The target was a DUF5615 family PIN-like protein from Herpetosiphon: MKVRYLFDEHVSLRLKEALLRHNRSIEILGVGDHHELVFGSSDREILTFSEQQQYIFVTQDYNTMFTHITEHIAAGFQHCGGLVIRPLTPIGILAAALYEIWYCTDLEDWNSVIEWIPL

The starting nanobody, numbered sequentially rather than by an antibody scheme, was: EVQLVESGGGLVQAGDSLRLSCTASGRRIANMARAWFRQAPGKEREFVSVIIVKKGDTDYADSVRGRFSISADSAKNTVYLQMNSLKPEDTAVYYCAVGGLSFGSLYILESEVYHWGQGTQVTVSS

This is the structural model for those sequences.
Amino acid sequence: MKVRYLFDEHVSLRLKEALLRHNRSIEILGVGDHHELVFGSSDREILTFSEQQQYIFVTQDYNTMFTHITEHIAAGFQHCGGLVIRPLTPIGILAAALYEIWYCTDLEDWNSVIEWIPL
Amino acid sequence: EVQLVESGGGLVQAGDSLRLSCTASGRRIANMARAWFRQAPGKEREFVSVIIVKKGDTDYADSVRGRFSISADSAKNTVYLQMNSLKPEDTAVYYCAVGGLSFGSLYILESEVYHWGQGTQVTVSS
């Protein structure tokens, strides 16, 4: 299955635009783009949605997300993968890294994996 | 911490072959795109070859196409550059790199590289 990205509300719209310039077919959903993921959705809601709808979630906030991931796994749930943006990374570098992941890998390669990007 | 370690460089004669190795620390990075760049004295660093390790797709700069061959051994987290029919013009420091893929092609821009190796010297005498 092709990689699909869920961007949390703090991830720049410019990153989404830059990634789509690499390939317009890339599925990118932002918090606020779906009726079940409105602005202000909690990390737990993002994780639940990403597991059910098969998205890799993308976030800038590792510390808060790590706590919620730990609780999610302890409750017997899984996730389709998570990518944490390294601070102070230029948008062009992040877009190229996300494009590389989309091109080079399949969604199944990321099951229950959390990684920083760029890798 | 990601590390890329090149080896296999040396001094050879024109027409000889040489095989470079690049071993990546970490399974995740090892399965992504891996590229070779080179820099001759006084020149800009230039793209040589790329492989998409998991899928096996490859591409080459025109200057080396048909002479160089890139391959991967996923079990060893290692990518190889087989360099045949070497010319004095191939004299350079060869760098292993990981970076984002360029727009619509099997190519990594130098500006989009996020990990570099230390480099290995290849010298081709006439």
């Amino acid at each position: 299955m092709k990689v699909r990205y869920l961007f949390d509300e703090h991830v720049s719209l410019r990153l989404k635009e830059a990634l789509l310039r690499h390939n317009r077919s890339i599925e990118i959903l932002g918090v606020g783009d779906h009726h079940e993921l409105v602005f202000g959705s909690s990390d737990r809601e993002i994780l639940t949605f990403s597991e059910q709808q098969q998205y890799i979630f993308v976030t800038q906030d590792y510390n808060t997300m790590f706590t919620h991931i730990t609780e999610h796994i302890a409750a017997g749930f899984q996730h389709c993968g998570g990518l944490v943006i390294r601070p102070l990374t230029p948008i062009g570098i992040l877009a190229a890294a996300l494009y590389e992941i989309w091109y080079c890998t399949d969604l199944e390669d990321w099951n229950s994996v959390i990684e920083w990007i760029p890798l | 911490e990601v590390q890329l370690v090149e080896s296999g460089g040396g001094l050879v004669q024109a027409g000889d072959s040489l095989r470079l190795s690049c071993t990546a620390s970490g399974r995740r990075i090892a399965n992504m795109a891996r590229a070779w760049f080179r820099q001759a004295p006084g020149k800009e660093r230039e793209f040589v070859s790329v492989i998409i390790v998991k899928k096996g797709d490859t591409d080459y700069a025109d200057s080396v196409r048909g002479r160089f061959s890139i391959s991967a051994d996923s079990a060893k987290n290692t990518v190889y550059l087989q360099m045949n029919s070497l010319k004095p013009e191939d004299t350079a420091v060869y760098y292993c790199a990981v970076g984002g893929l360029s727009f619509g092609s099997l190519y990594i821009l130098e500006s989009e590289v996020y990990h570099w190796g230390q480099g290995t010297q290849v010298t081709v005498s006439s």

Every structure and binding outcome described here was computed, not measured.

The first variant combined M32N in CDR1 with L101W in CDR3. The binder's M32 lay against target E100, I101, T105 and L119, and its L101 against target Y99 and Y103. Predicted binding was far weaker, and the nanobody could not be placed reliably. Asparagine may have offered too little nonpolar surface, or tryptophan may have crowded the tyrosines.

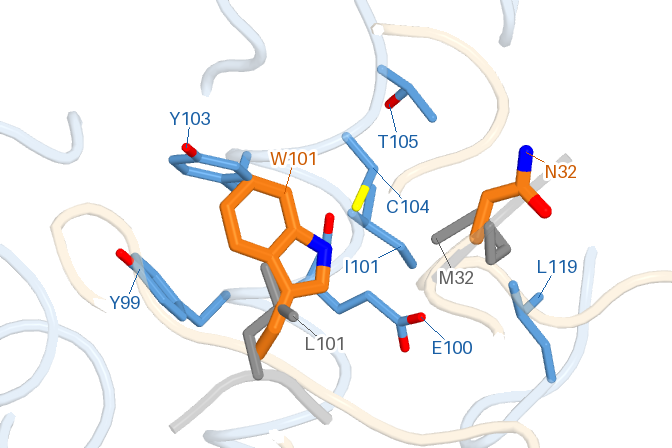
M32N and L101W near target Y99, E100, Y103 and L119, with old side chains gray, new ones orange and target residues blue. Dashes in these pictures mark polar contacts in a single prediction; a bond that most other predictions lack is treated as absent in the text.

M32F and L101I changed the same two contact residues while keeping both hydrophobic. The calculation disfavored this variant and gave no dependable binding geometry. Hydrophobicity alone was apparently insufficient, so shape probably mattered at one or both sites.

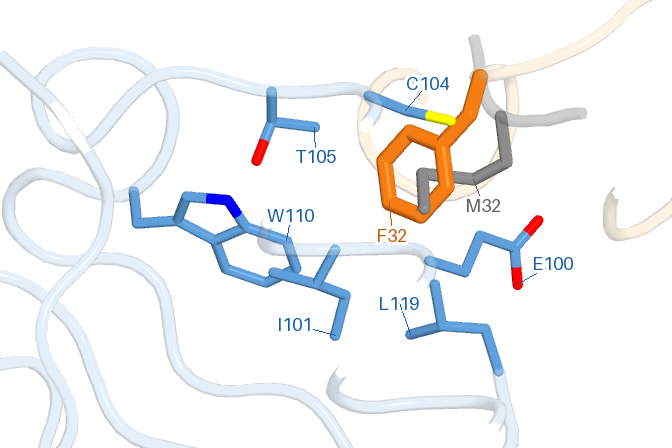
M32F among target E100, I101, C104, T105, W110 and L119.

M32E and L101Y put an acid at the position facing target E100 and an aromatic ring at the one facing the two tyrosines. Computed binding went down sharply, leaving the arrangement uncertain. Repulsion between the glutamates was a plausible cause, though the new tyrosine could have contributed.

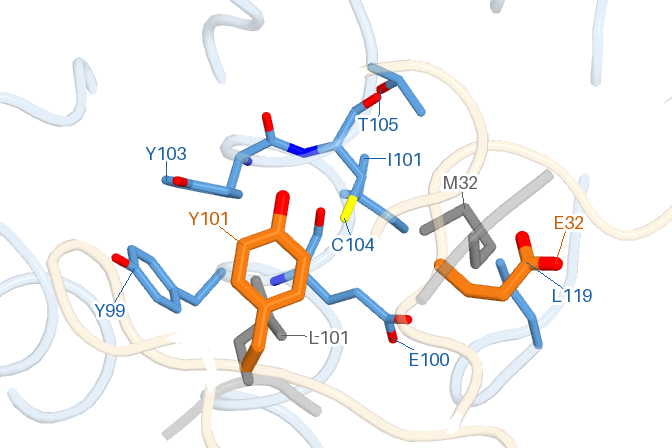
M32E and L101Y beside target Y99, E100, Y103 and L119.

G100D and F103E added two acids to CDR3, where G100 grazed target A96, A97 and E100, and F103 rested on target R21 and H22. The variant came out behind in the prediction, without a trustworthy placement. Negative charge near target E100 or loss of the aromatic ring could explain this.

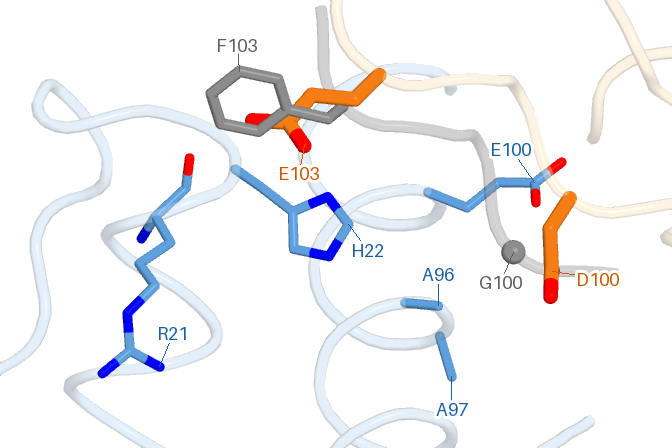
G100D and F103E with target R21, H22, A96, A97 and E100.

Next came I52P in CDR2 and S102T in CDR3. The isoleucine contacted target Y103 and C104, while the serine only brushed target H22 and Y99. Predicted binding was essentially unchanged, so the starting design remained the parent. Proline retained only the Y103 contact, threonine behaved like serine, and binder R28 left target L119. These lost contacts seemed dispensable.

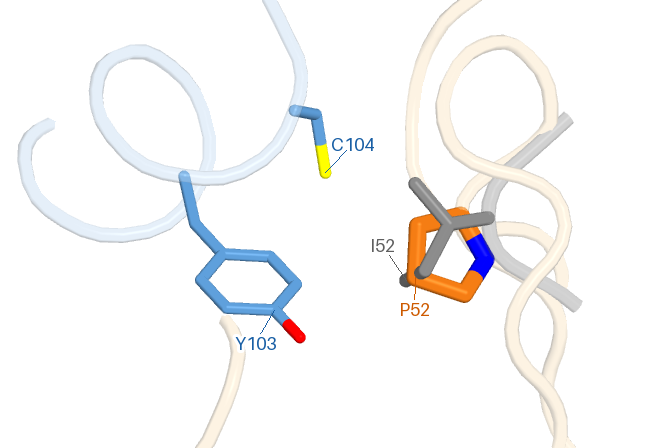
I52P next to target Y103 and C104.

M32P and A33I altered neighboring CDR1 residues: the methionine nestled against target E100, I101, T105 and L119, and an alanine whose backbone hydrogen-bonded to that same E100. The calculation strongly disfavored the pair, and no credible complex emerged. Proline restricts the backbone and isoleucine branches close to it, so either might have distorted the loop.

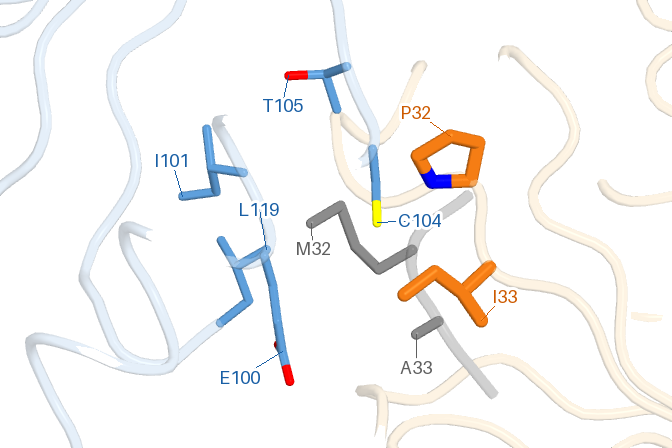
M32P and A33I facing target E100, I101, C104, T105 and L119.

A33H changed that hydrogen-bonding alanine alongside V98S and S111M, at CDR3 positions that lightly touched target E100 and I93, respectively. Computed binding stayed about level, and the parent was kept. Histidine leaned on target E100, perhaps compensating for the backbone bond, which was lost. Neither new CDR3 residue made lasting contact.

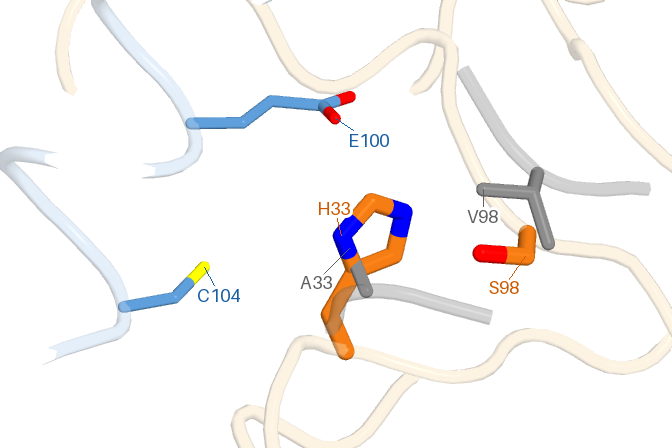
A33H and V98S near target E100 and C104.

A30H, at a position with no stable target contact, was paired with M32L, which replaced the methionine against target E100, I101, T105 and L119. Predicted binding was stronger, and this variant became the parent. Leucine kept the contacts with E100 and L119, histidine remained unengaged, and binder Y114 gained packing against target A97. Leucine may have preserved nonpolar contact with less flexibility than methionine, but its effect could not be separated from the histidine's.

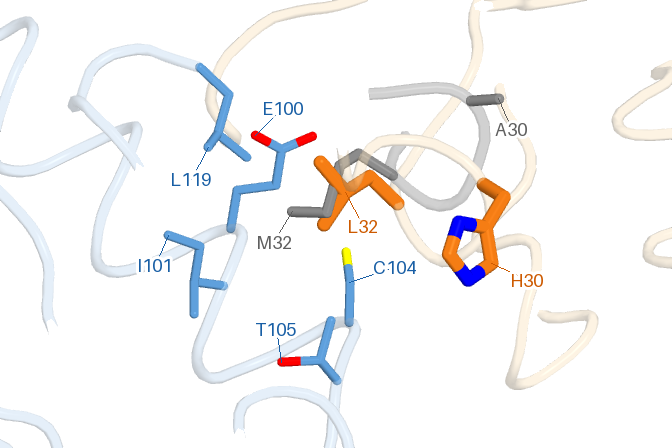
A30H and M32L with target E100, I101, C104, T105 and L119.

A33V and K55R followed. Binder A33 had supplied the backbone bond to target E100, while K55 in CDR2 hydrogen-bonded to the backbone of target Y103, close to the target's similarly charged K2. Computed binding went down. Valine only skimmed target E100 and C104, and arginine, still near K2, lay against Y103 without the hydrogen bond. Binder H30 gained a bond to target E115, but binder L101 lost packing with target Y99 and E100, as did binder Y114 with target A97. The scattered losses probably outweighed the gain.

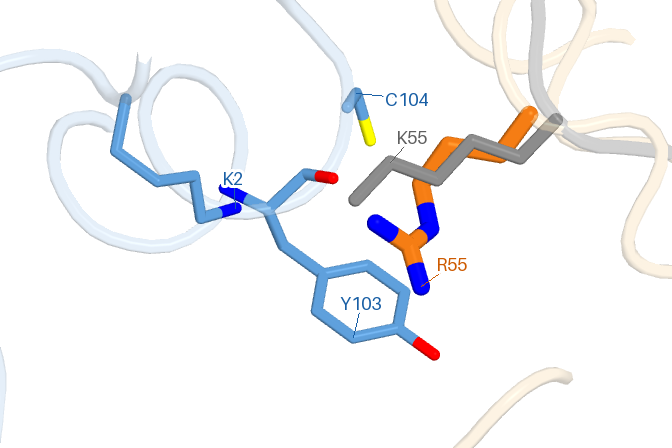
K55R beside target K2, Y103 and C104.

Another variant carried I52V, G100R and Y114R. The isoleucine sat against target Y103 and C104, and the glycine grazed target A96, A97 and E100. The tyrosine hydrogen-bonded to E100 and contacted target A97, P118 and L119. This combination came out ahead in the prediction and became the parent.

The nanobody shifted on the target. Valine kept the C104 contact, while binder R100 and R114 only brushed target E100 and L119, respectively. Binder H30 hydrogen-bonded to target E115, and binder F103 gained contact with target Y99. Binder L101 traded its packing on the two target tyrosines for a backbone bond to E100, and binder L32 left target L119. The benefit may have come from this repositioning, or from added positive charge near an acidic surface.

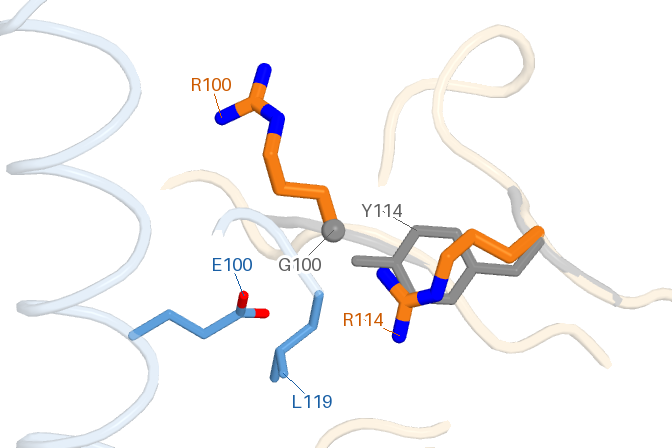
G100R and Y114R near target E100 and L119, with the old binder superimposed on the new pose.

R27I and L101Q were then tried together. In this parent, R27 formed a salt bridge with target E115, and L101 both rested against target E100 and bonded to it through the backbone. Predicted binding was much weaker, with no reliable complex to inspect. Isoleucine cannot form the salt bridge, and polar glutamine may have been a poor substitute for leucine's packing.

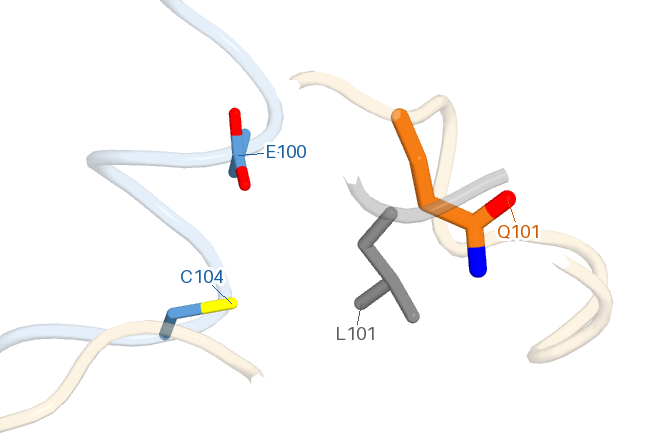
L101Q beside target E100 and C104.

K55H, F103N and R114E came as a set. Binder F103 now lay across target Y99, E100 and Y103, whereas binder K55 and R114 made glancing contact with target Y103 and L119, respectively. The variant fell far behind in the prediction and had no well-defined placement. Losing the phenyl ring was a likely cost, as was making the binder more negative.

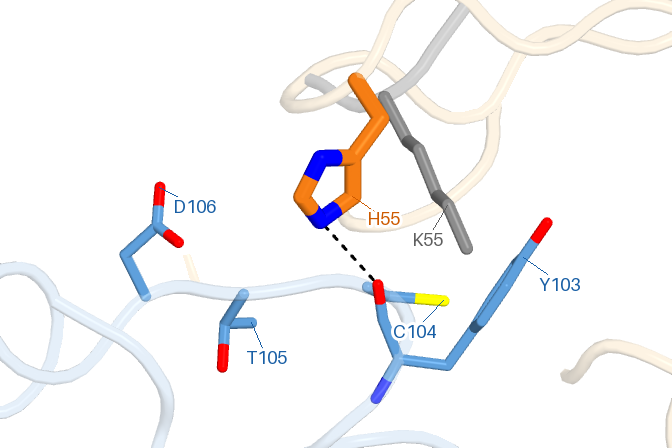
K55H near target Y103, C104, T105 and D106.

L32Y, D57W and R114G changed one residue in each CDR. The leucine contacted target C104 and T105, the aspartate touched and hydrogen-bonded to target Y103, and the arginine skimmed target L119. Computed binding dropped steeply, and the new contacts could not be assigned. Tryptophan may have disrupted the bond to Y103, or glycine may have loosened CDR3, but no single cause was isolated.

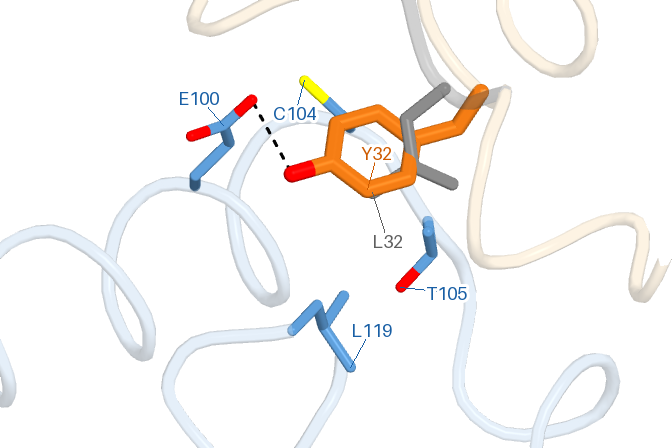
L32Y among target E100, C104, T105 and L119.

L32R and K55P replaced the leucine against target C104 and T105 and the lysine at the edge of target Y103. The pair was heavily disfavored by the calculation, which found no convincing arrangement. Confining a charged group at position 32 could have been costly even near target E100, and proline could have strained CDR2.

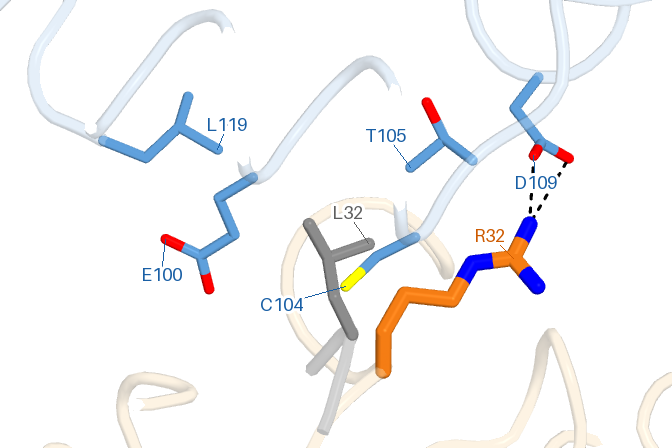
L32R with target E100, C104, T105, D109 and L119.

L32Y was tried again at the position facing target C104 and T105, this time with G104P, at a CDR3 glycine lacking stable target contact. The calculation favored the variant, making it the parent. Tyrosine hydrogen-bonded to target E100 and fitted against E100, C104, T105 and L119, while binder I29 gained contact with target D109. Proline made no lasting contact but may have stiffened its loop. A ring able to both pack and hydrogen-bond seemed to suit this site, suggesting that the earlier L32Y result depended on the accompanying mutations.

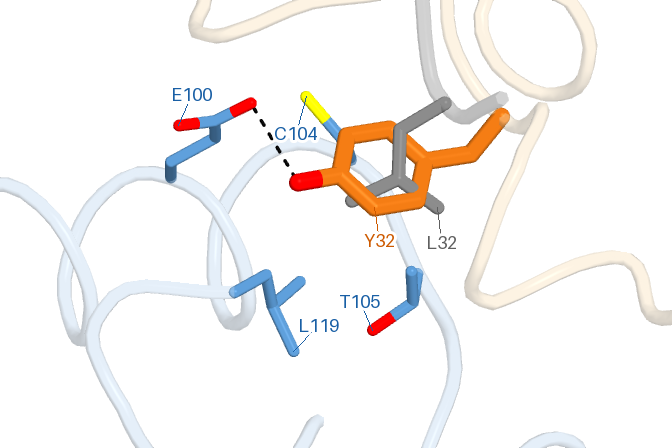
L32Y facing target E100, C104, T105 and L119.

K55R and E112D each preserved charge. The lysine lay against target Y103 near target K2, and the glutamate had no persistent contact. Predicted binding was about the same, and the parent was retained. Arginine hydrogen-bonded to the backbones of target Y103 and T105 and formed a salt bridge with target D106, while staying near K2. Aspartate remained unengaged. The contacts did not explain why these added bonds brought no gain.

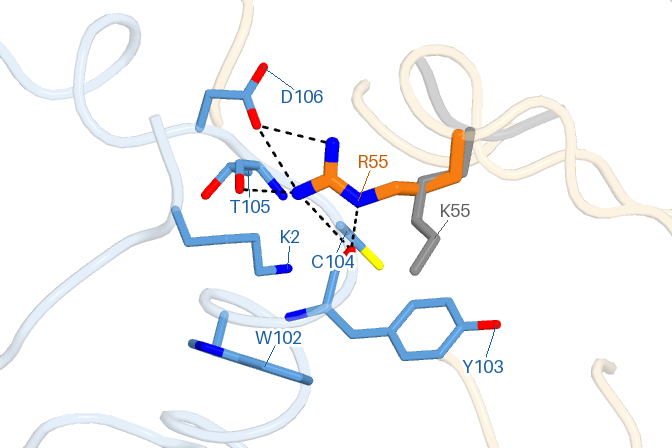
K55R among target K2, Y103, T105 and D106.

The best design carried A30H, M32Y (by way of leucine), I52V, G100R, G104P and Y114R: EVQLVESGGGLVQAGDSLRLSCTASGRRIHNYARAWFRQAPGKEREFVSVIVVKKGDTDYADSVRGRFSISADSAKNTVYLQMNSLKPEDTAVYYCAVGRLSFPSLYILESEVRHWGQGTQVTVSS

Its predicted binding was far stronger than the starting nanobody's, although the modelled interface was only moderately certain.

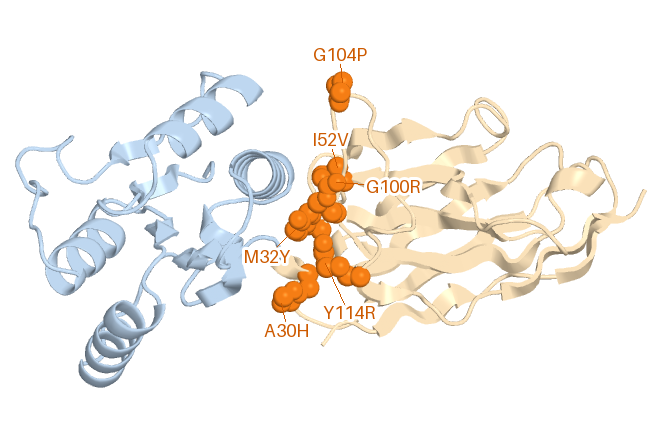
The final complex, with the target pale blue, the binder pale orange and side chains that differ from the start as orange spheres.

Overall, the predictions favored a binder that gripped the target helix bearing Y99, E100, Y103 and C104. Target E100 was central, accepting hydrogen bonds from binder Y32 and the backbone of binder L101. The preferred packing residues on the binder were tyrosine or leucine at 32, leucine at 101 and phenylalanine at 103, while position 52 tolerated several nonpolar side chains. Around them, binder K54 paired with target D106 and D109, binder H30 and D57 hydrogen-bonded to target E115 and Y103, respectively, and binder I29 covered target D109, W110 and E115.

The calculations argued against charged residues, asparagine or proline at binder position 32, replacing binder L101, making binder F103 polar, and adding acids to CDR3. Because every variant combined mutations, these preferences were inferred from patterns rather than isolated. Together they pointed toward well-fitted, uncharged side chains at the center, with positive charges and hydrogen-bond donors facing the target's acidic rim.